Engineer: The target is a transcriptional regulator from Xanthomonadales: MTNKDSLKKAISLAGGQRRLAAALGIKQPSISEWLKRGQVPVERVARVTQITGMTREELRPDIFGLGEPMDRKRGKAA

The starting antibody Fv, numbered sequentially along each chain, is: VH: EVQLVESGGGLVQPGGSLRLSCEASEITFNVLWDNWVRQAPGKGLEWVSIIYDEENIKYADSVKGRFTISRDNSKNTMYLQMNSLRAEDTAVYYCARARGGVPFAFWGQGTLVTVSS VL: QSVLTQPPSVSAAPGQKVTISCSGSSSNIGDDGVSWYQQLPGTAPKLLIYDNSKRASGIPDRFSGSKSGTSATLGITGLQTGDEADYYCGTFDGSSSTEVFGGGTKLTVL

Predicted structure:
Amino acid sequence: MTNKDSLKKAISLAGGQRRLAAALGIKQPSISEWLKRGQVPVERVARVTQITGMTREELRPDIFGLGEPMDRKRGKAA
Amino acid sequence: EVQLVESGGGLVQPGGSLRLSCEASEITFNVLWDNWVRQAPGKGLEWVSIIYDEENIKYADSVKGRFTISRDNSKNTMYLQMNSLRAEDTAVYYCARARGGVPFAFWGQGTLVTVSS
Amino acid sequence: QSVLTQPPSVSAAPGQKVTISCSGSSSNIGDDGVSWYQQLPGTAPKLLIYDNSKRASGIPDRFSGSKSGTSATLGITGLQTGDEADYYCGTFDGSSSTEVFGGGTKLTVL
Repeated sequence: MTNKDSLKKAISLAGGQRRLAAALGIKQPSISEWLKRGQVPVERVARVTQITGMTREELRPDIFGLGEPMDRKRGKAA
Repeated sequence: EVQLVESGGGLVQPGGSLRLSCEASEITFNVLWDNWVRQAPGKGLEWVSIIYDEENIKYADSVKGRFTISRDNSKNTMYLQMNSLRAEDTAVYYCARARGGVPFAFWGQGTLVTVSS
Repeated sequence: QSVLTQPPSVSAAPGQKVTISCSGSSSNIGDDGVSWYQQLPGTAPKLLIYDNSKRASGIPDRFSGSKSGTSATLGITGLQTGDEADYYCGTFDGSSSTEVFGGGTKLTVL
């Protein structure tokens, strides 16, 4: 699943961009900017996982996905 | 299948308080959004409140300042603390849980609140 | 007054078709998906349709939904006496950032 596909899934699970923005406590144009970049910003991943039930590995596989030793300690701000 | 069960309804005098509970039969991992919706006798549905999380809560204007929604995820239970109750708050109160982009995908059977002298 | 406008009542005979309208604005139906709910007498509401036209699990295909501009329509074909209920539309309203319902439509099956 690409980062853009994961963002689209998150939007769908939230019921649309406006509902996702409301659930995050942010304005809808921020979600439009995420779509232009094709990803959920890394600083928003934790909140989006709580809202959607998606894993951080699903949302940003480029950061939290495959096989990096640092990823196991991600909660400590490497 | 999620089952939602409301409790805590009853008869209360104007100015009084009640606390409603909504217990879910299981955790829904794709959704943490819970709503209260009420229906006055013979009337339509009125959205009351939603909790996205403990720091992101919305209320209908008619209840702001008097009602407080909260949730204990460890018990899979949502609450509605209702203070300064008025006759117009008389209604069946439903809890409703979101799923798949729909805020009211699952509904409880409701609990009646009657505000009367 | 409801943000979304529905007719107060509609009626038709068993086996016939009925439609129920829901009128809103660009701040809600125009930009957001519409859901429809059935409330049988004495029961809680039940989801019928979401995202304008998608049927909830277990809902027969004689229930359908559509949206055009700022209006939505619930269609029910092959009417049965058990369809006699109140029907509500609902959607997200962007101007208030809240969920809103229509005023409801009572369907009578004669």

What does the site look like?

Analyst: It is mostly helical. The target's R18, R19 and R47 pair with acidic antibody residues, while its A14, A22, A23 and I51 offer nonpolar surface. All structures and binding effects here are predicted, not measured.

Engineer: What does heavy-chain N to S at position 56 do?

Analyst: The modelled interaction gets stronger, and this mutant becomes the parent. In CDR-H2, N56 hydrogen-bonds to the backbone of target A22 and A23; serine keeps only the A23 bond. Its smaller size may let neighbours settle, since heavy-chain E55 gains a salt bridge to target R47 and heavy-chain W33 bonds to the target's I51 backbone.

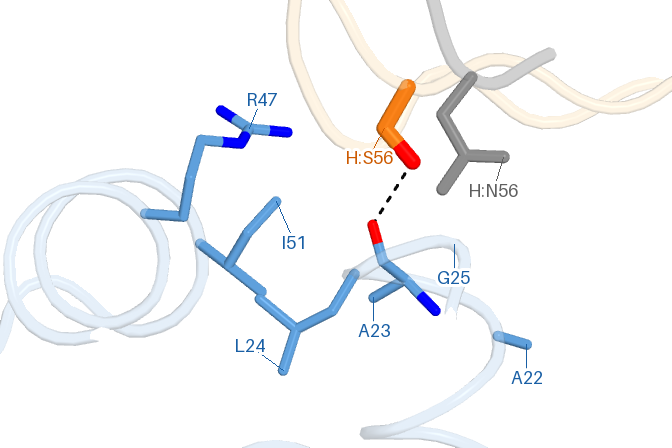
Heavy-chain N to S at position 56, old side chain gray and new orange, with target residues including A22, A23 and R47 in blue. Only one of the repeated predictions is pictured each time, with dashes for its possible hydrogen bonds; the text counts only contacts that most of the models share.

Engineer: And heavy-chain S to L at position 56?

Analyst: The modelled interaction gets much weaker. Leucine lies against target A23, L24 and G25, but its side chain cannot hydrogen-bond, and the heavy-chain E55 salt bridge disappears. A small polar residue seems to fit better.

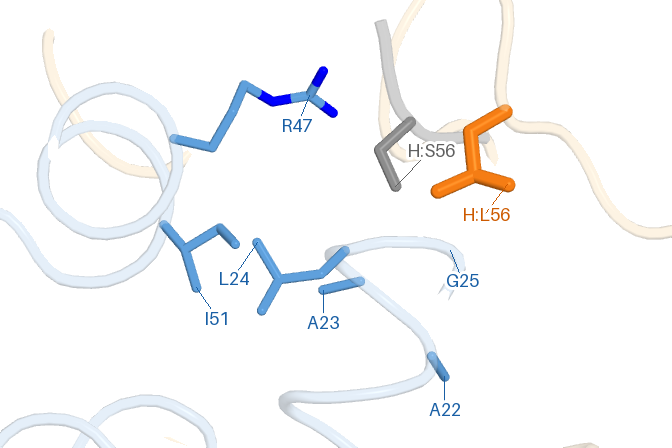
Heavy-chain S to L at position 56, with target A23, L24 and G25.

Engineer: What about heavy-chain N to S at position 30 and S to R at 56, with light-chain G to T at 94?

Analyst: Predicted binding is far weaker. The parent's N30 meets target G53 and its G94 grazes target R18, but the mutant cannot be placed reliably. Arginine near target R47 might be repelled, though any edit could be responsible.

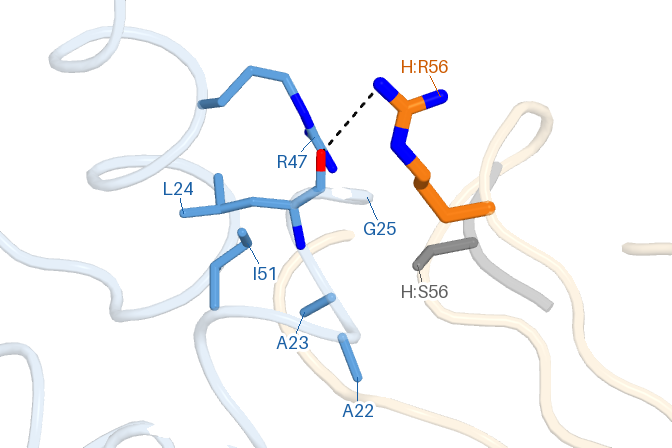
Heavy-chain S to R at position 56, with target A23 and R47.

Engineer: Light-chain S to A at position 26?

Analyst: The modelled interaction is essentially unchanged, so the parent stays. Either residue in this CDR-L1 spot only brushes target R18.

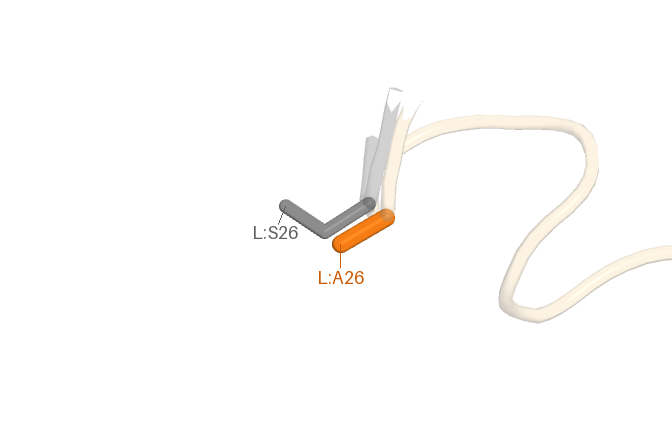
Light-chain S to A at position 26, with no target residue near enough to draw.

Engineer: Next door, light-chain S to W at position 27?

Analyst: Predicted strength holds level. Both residues bond to target R18 through their own backbone, which probably makes the side chain unimportant.

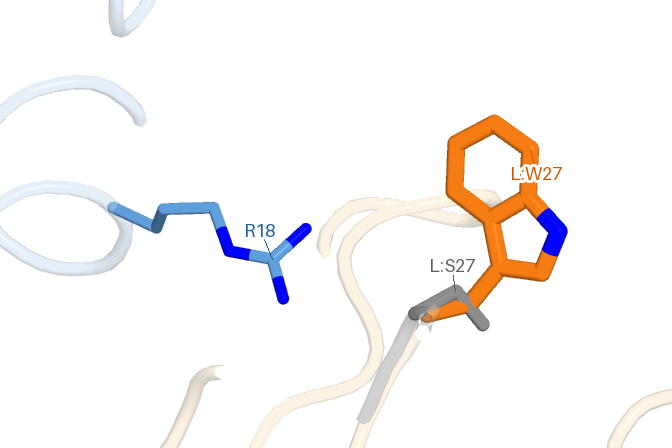
Light-chain S to W at position 27, with target R18.

Engineer: Take heavy-chain E to G at position 55 and S to N at 56, plus light-chain F to Y at 92.

Analyst: Together they make the modelled interaction much weaker. Glycine gives up the salt bridge to target R47, tyrosine loses phenylalanine's contact with target A22, and heavy-chain W33 loses its hydrogen bond. N56 regains its bond to the A22 backbone, but is already the less favored choice.

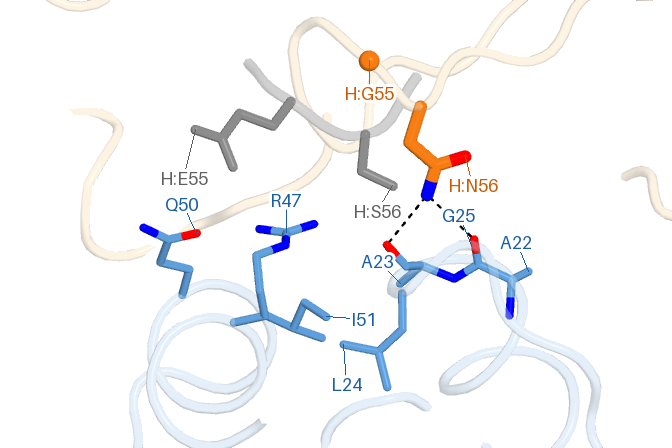
Heavy-chain E to G at position 55 and S to N at 56, with target A22, A23 and R47.

Engineer: How about heavy-chain A to N at position 98 and G to N at 100, with light-chain E to D at 99?

Analyst: The modelled interaction strengthens, giving a new parent. In CDR-H3, N100 rests against target L13, which glycine only skims, while N98 makes no lasting contact. The shorter light-chain D99 keeps the salt bridge to target R19. The added packing may help, but no edit is isolated.

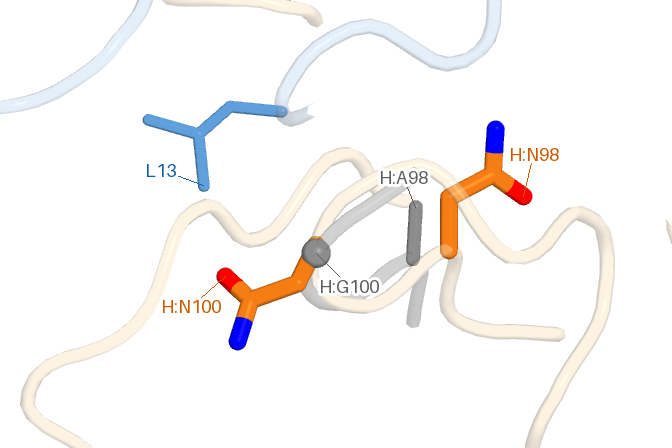
Heavy-chain A to N at position 98 and G to N at 100, with target L13.

Engineer: Light-chain N to L at position 28?

Analyst: There is no clear change in predicted strength. A faint contact with target R18 goes, along with some packing elsewhere, apparently at little cost. The parent stays.

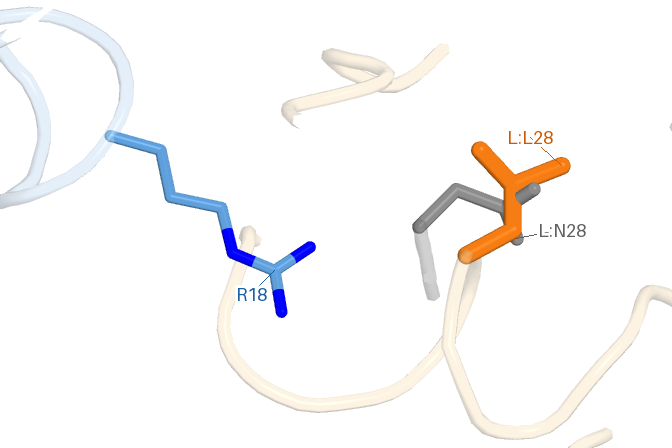
Light-chain N to L at position 28, with target R18.

Engineer: Now heavy-chain D to L at position 53, E to K at 55 and N to T at 100?

Analyst: The modelled interaction weakens sharply. T100 still meets target L13, and L53 lies against target Q50 and I51, but both salt bridges to target R47 vanish. Replacing two negative charges with one positive beside an arginine is the likely cause.

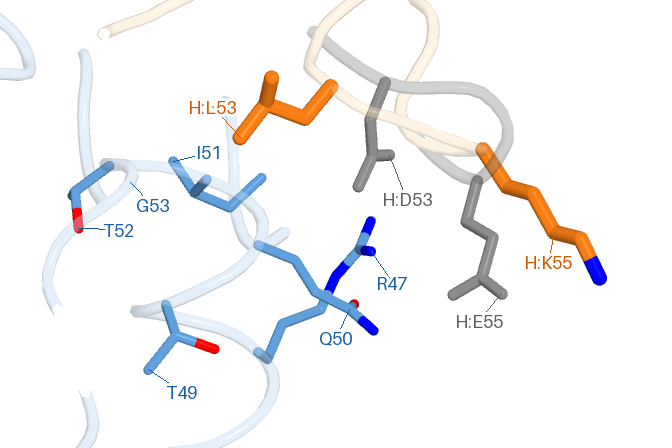
Heavy-chain D to L at position 53 and E to K at 55, with target R47, Q50 and I51.

Engineer: Heavy-chain W to F at position 33 and K to Y at 58?

Analyst: This pair makes the modelled interaction stronger and is carried forward. In CDR-H1, F33 keeps target A14 and I51, gives up A23 and the hydrogen bond, and reaches R19. Y58 adds a bond to the target's A22 backbone, where lysine only packs. Heavy-chain Y52 now packs against and hydrogen-bonds to R19, perhaps because the smaller ring leaves room.

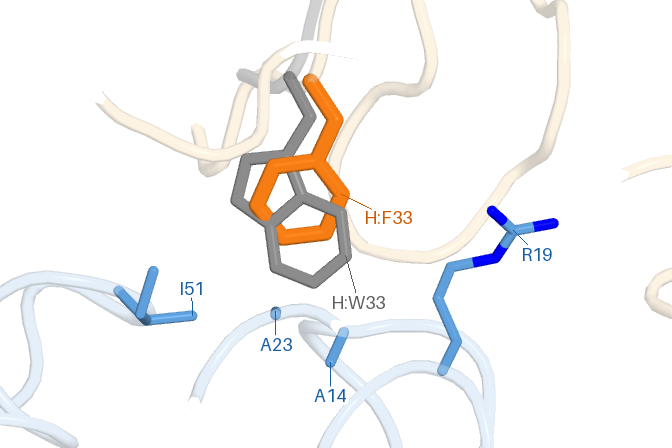
Heavy-chain W to F at position 33, with target A14, R19, A23 and I51.

Engineer: What if heavy-chain F goes to W at position 33, and light-chain D to E at 99?

Analyst: The modelled interaction gets weaker. E99 keeps the salt bridge to target R19, but W33 trades R19 for target A23, and heavy-chain Y52 loses R19 too. That suggests aromatic packing around this arginine matters.

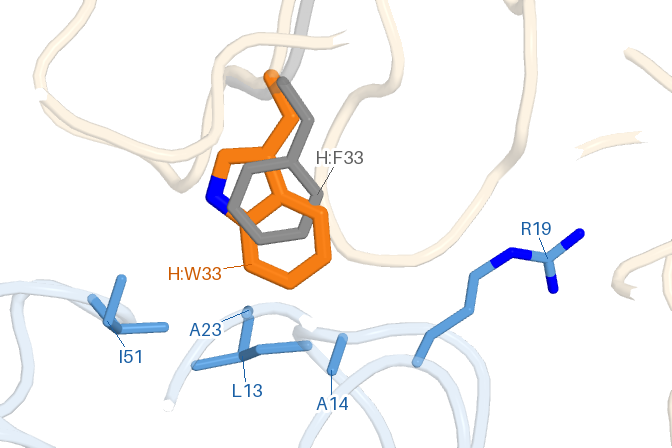
Heavy-chain F to W at position 33, with target A14, R19, A23 and I51.

Engineer: Heavy-chain F to L at position 33 and G to L at 101, plus light-chain F to Y at 92?

Analyst: A large weakening is predicted. No trustworthy arrangement emerges, so contacts cannot explain it. The edits touch both phenylalanines that flank target R19 and the glycine whose backbone bonds to target L13.

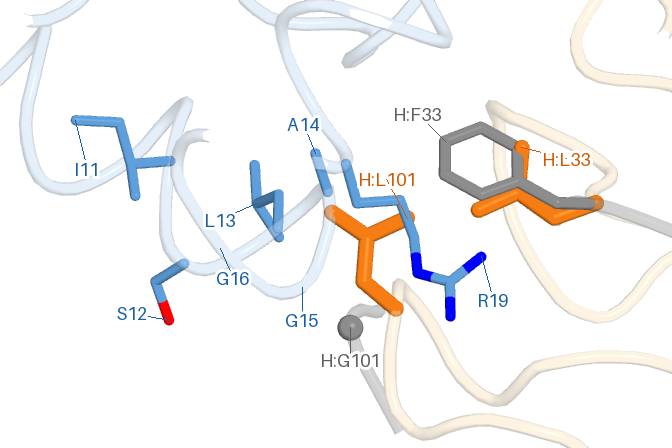
Heavy-chain F to L at position 33 and G to L at 101, laid onto the parent's pose, with target L13, A14 and R19.

Engineer: Consider heavy-chain I to V at position 50 and G to A at 101, with light-chain D to G at 31.

Analyst: The modelled interaction becomes far weaker. A101 loses the backbone bond to target L13, G31 loses the salt bridge and packing with target R18, and V50 no longer grazes target R19. Any of these could contribute.

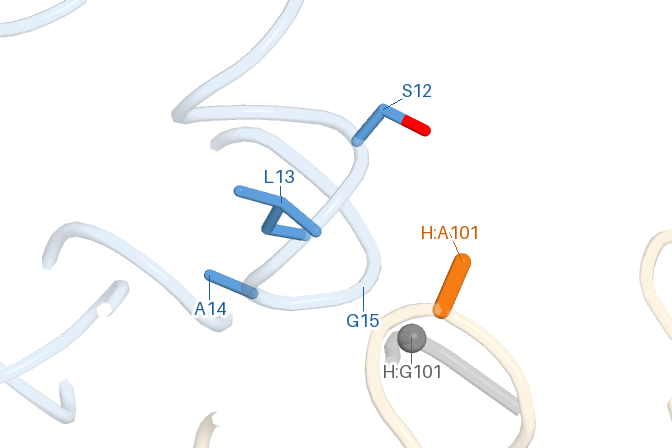
Heavy-chain G to A at position 101, with target S12, L13 and G15.

Engineer: And heavy-chain I to L at position 50, alone?

Analyst: Predicted binding gets much weaker. Isoleucine hardly reaches target R19, yet with leucine, heavy-chain F33 and Y52 both lose that arginine. Isoleucine's particular shape probably supports the two rings.

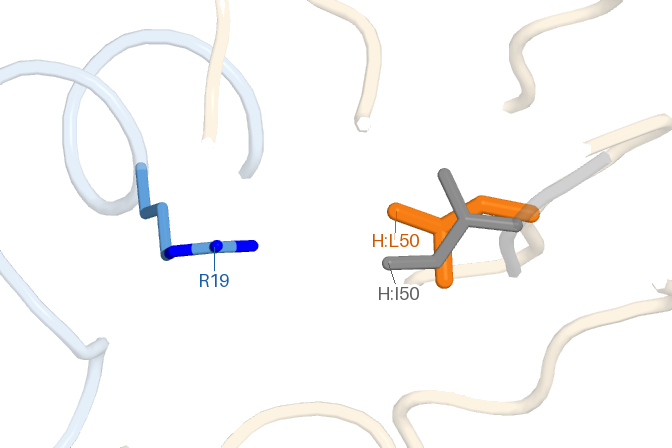
Heavy-chain I to L at position 50, with target R19.

Engineer: Heavy-chain F to W at position 33 with G to M at 101?

Analyst: The result is a weaker modelled interaction. M101 keeps the backbone bond to target L13, and W33 retains target R19 while bonding to the I51 backbone. However, heavy-chain V31, Y52 and D53 lose packing against target L13, A22 and I51 respectively, possibly displaced by the extra bulk.

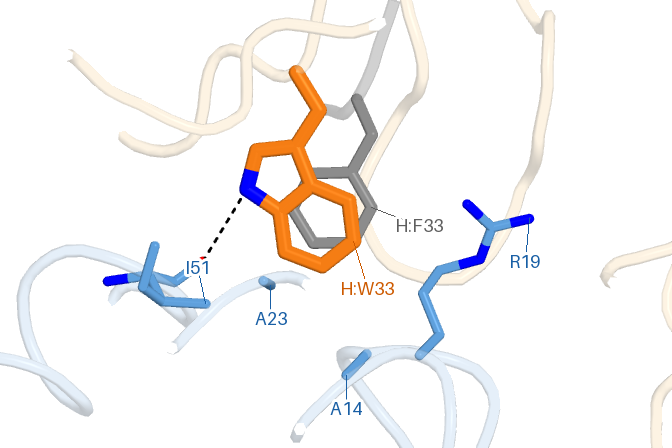
Heavy-chain F to W at position 33, with target A14, R19, A23 and I51.

Engineer: And heavy-chain F to W at position 33 with N to A at 98?

Analyst: Here the modelled interaction is far weaker. W33 again bonds to the target's I51 backbone, and the same three packing contacts go. Alanine loses only a glancing contact with target R19, so the larger drop hints that N98 helps shape CDR-H3.

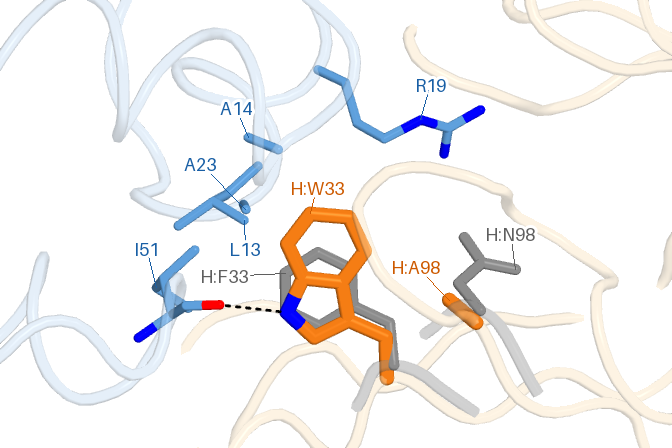
Heavy-chain F to W at position 33 and N to A at 98, the parent laid onto the mutant's pose, with target L13, R19 and I51.

Engineer: Heavy-chain E to L at position 55, with light-chain D to Q at 31 and F to L at 92?

Analyst: The modelled interaction stays about the same, as does the parent. Two salt bridges go, but L55 still packs against target R47, Q31 hydrogen-bonds to target R18, and L92 covers R18 and R19 as phenylalanine does. Heavy-chain D53 and light-chain D32 may supply enough charge.

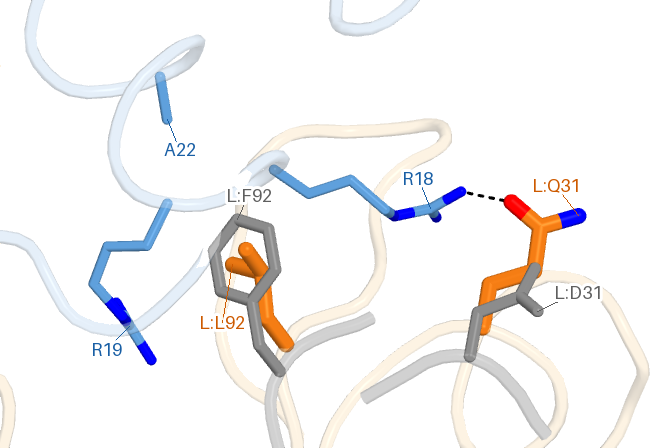
Light-chain D to Q at position 31 and F to L at 92, with target R18, R19 and A22.

Engineer: Heavy-chain V to T at position 31 and light-chain S to R at 97?

Analyst: Predicted strength barely moves. T31 keeps valine's packing on target L13 and T52 and adds a bond to the T52 backbone. R97 goes from skimming target A22 to packing against it, and bonds to the target's I26 backbone. Losses in CDR-H2, including heavy-chain S56's bond to target R47, may offset these gains.

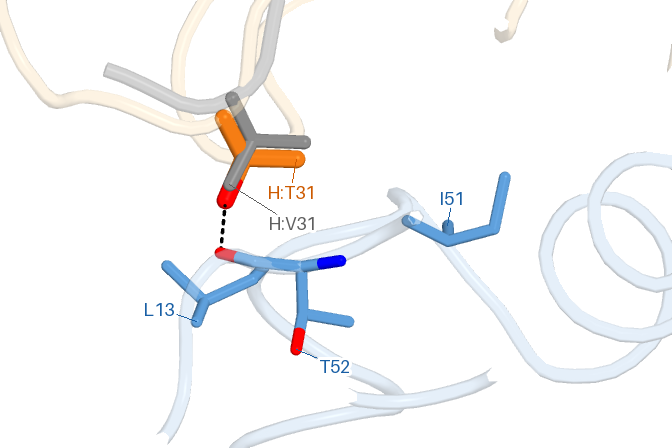
Heavy-chain V to T at position 31, with target L13, I51 and T52.

Engineer: Which design comes out best?

Analyst: The parent carrying heavy-chain F33, S56, Y58, N98 and N100 with light-chain D99. Its modelled interaction is much stronger than the start's, and its interface is confidently predicted: VH: EVQLVESGGGLVQPGGSLRLSCEASEITFNVLFDNWVRQAPGKGLEWVSIIYDEESIYYADSVKGRFTISRDNSKNTMYLQMNSLRAEDTAVYYCARNRNGVPFAFWGQGTLVTVSS VL: QSVLTQPPSVSAAPGQKVTISCSGSSSNIGDDGVSWYQQLPGTAPKLLIYDNSKRASGIPDRFSGSKSGTSATLGITGLQTGDEADYYCGTFDGSSSTDVFGGGTKLTVL

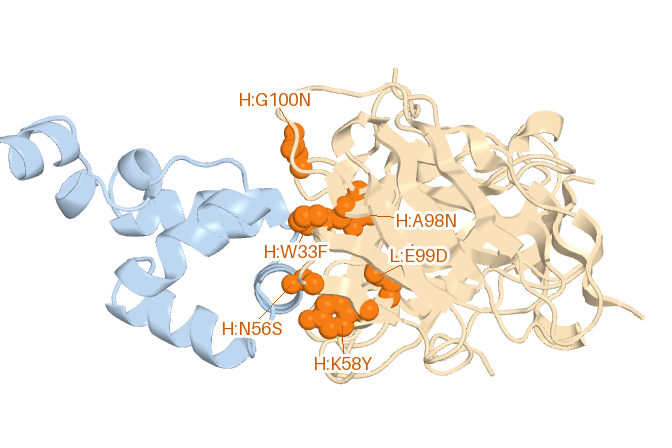
The final complex, target pale blue and binder pale orange, with side chains that differ from the start as orange spheres.

Engineer: So what does this target want?

Analyst: The predictions favor an acidic partner for each of three target arginines: light-chain D31 and D32 for R18, light-chain D99 for R19, and heavy-chain D53 and E55 for R47. One acid of each pair appears replaceable if contact persists. They also favor nonpolar and aromatic packing around R19, from light-chain F92 and heavy-chain F33 and Y52, backed by heavy-chain I50. The target's A22 and A23 backbone suits hydrogen-bond donors, small heavy-chain S56 and aromatic Y58, while its L13 is served by heavy-chain V31, N100 and G101.

On the heavy chain, they argue against leucine at 50 or 56 and, from combined edits only, against removing both acids near R47, restoring W33, or replacing N98 or G101.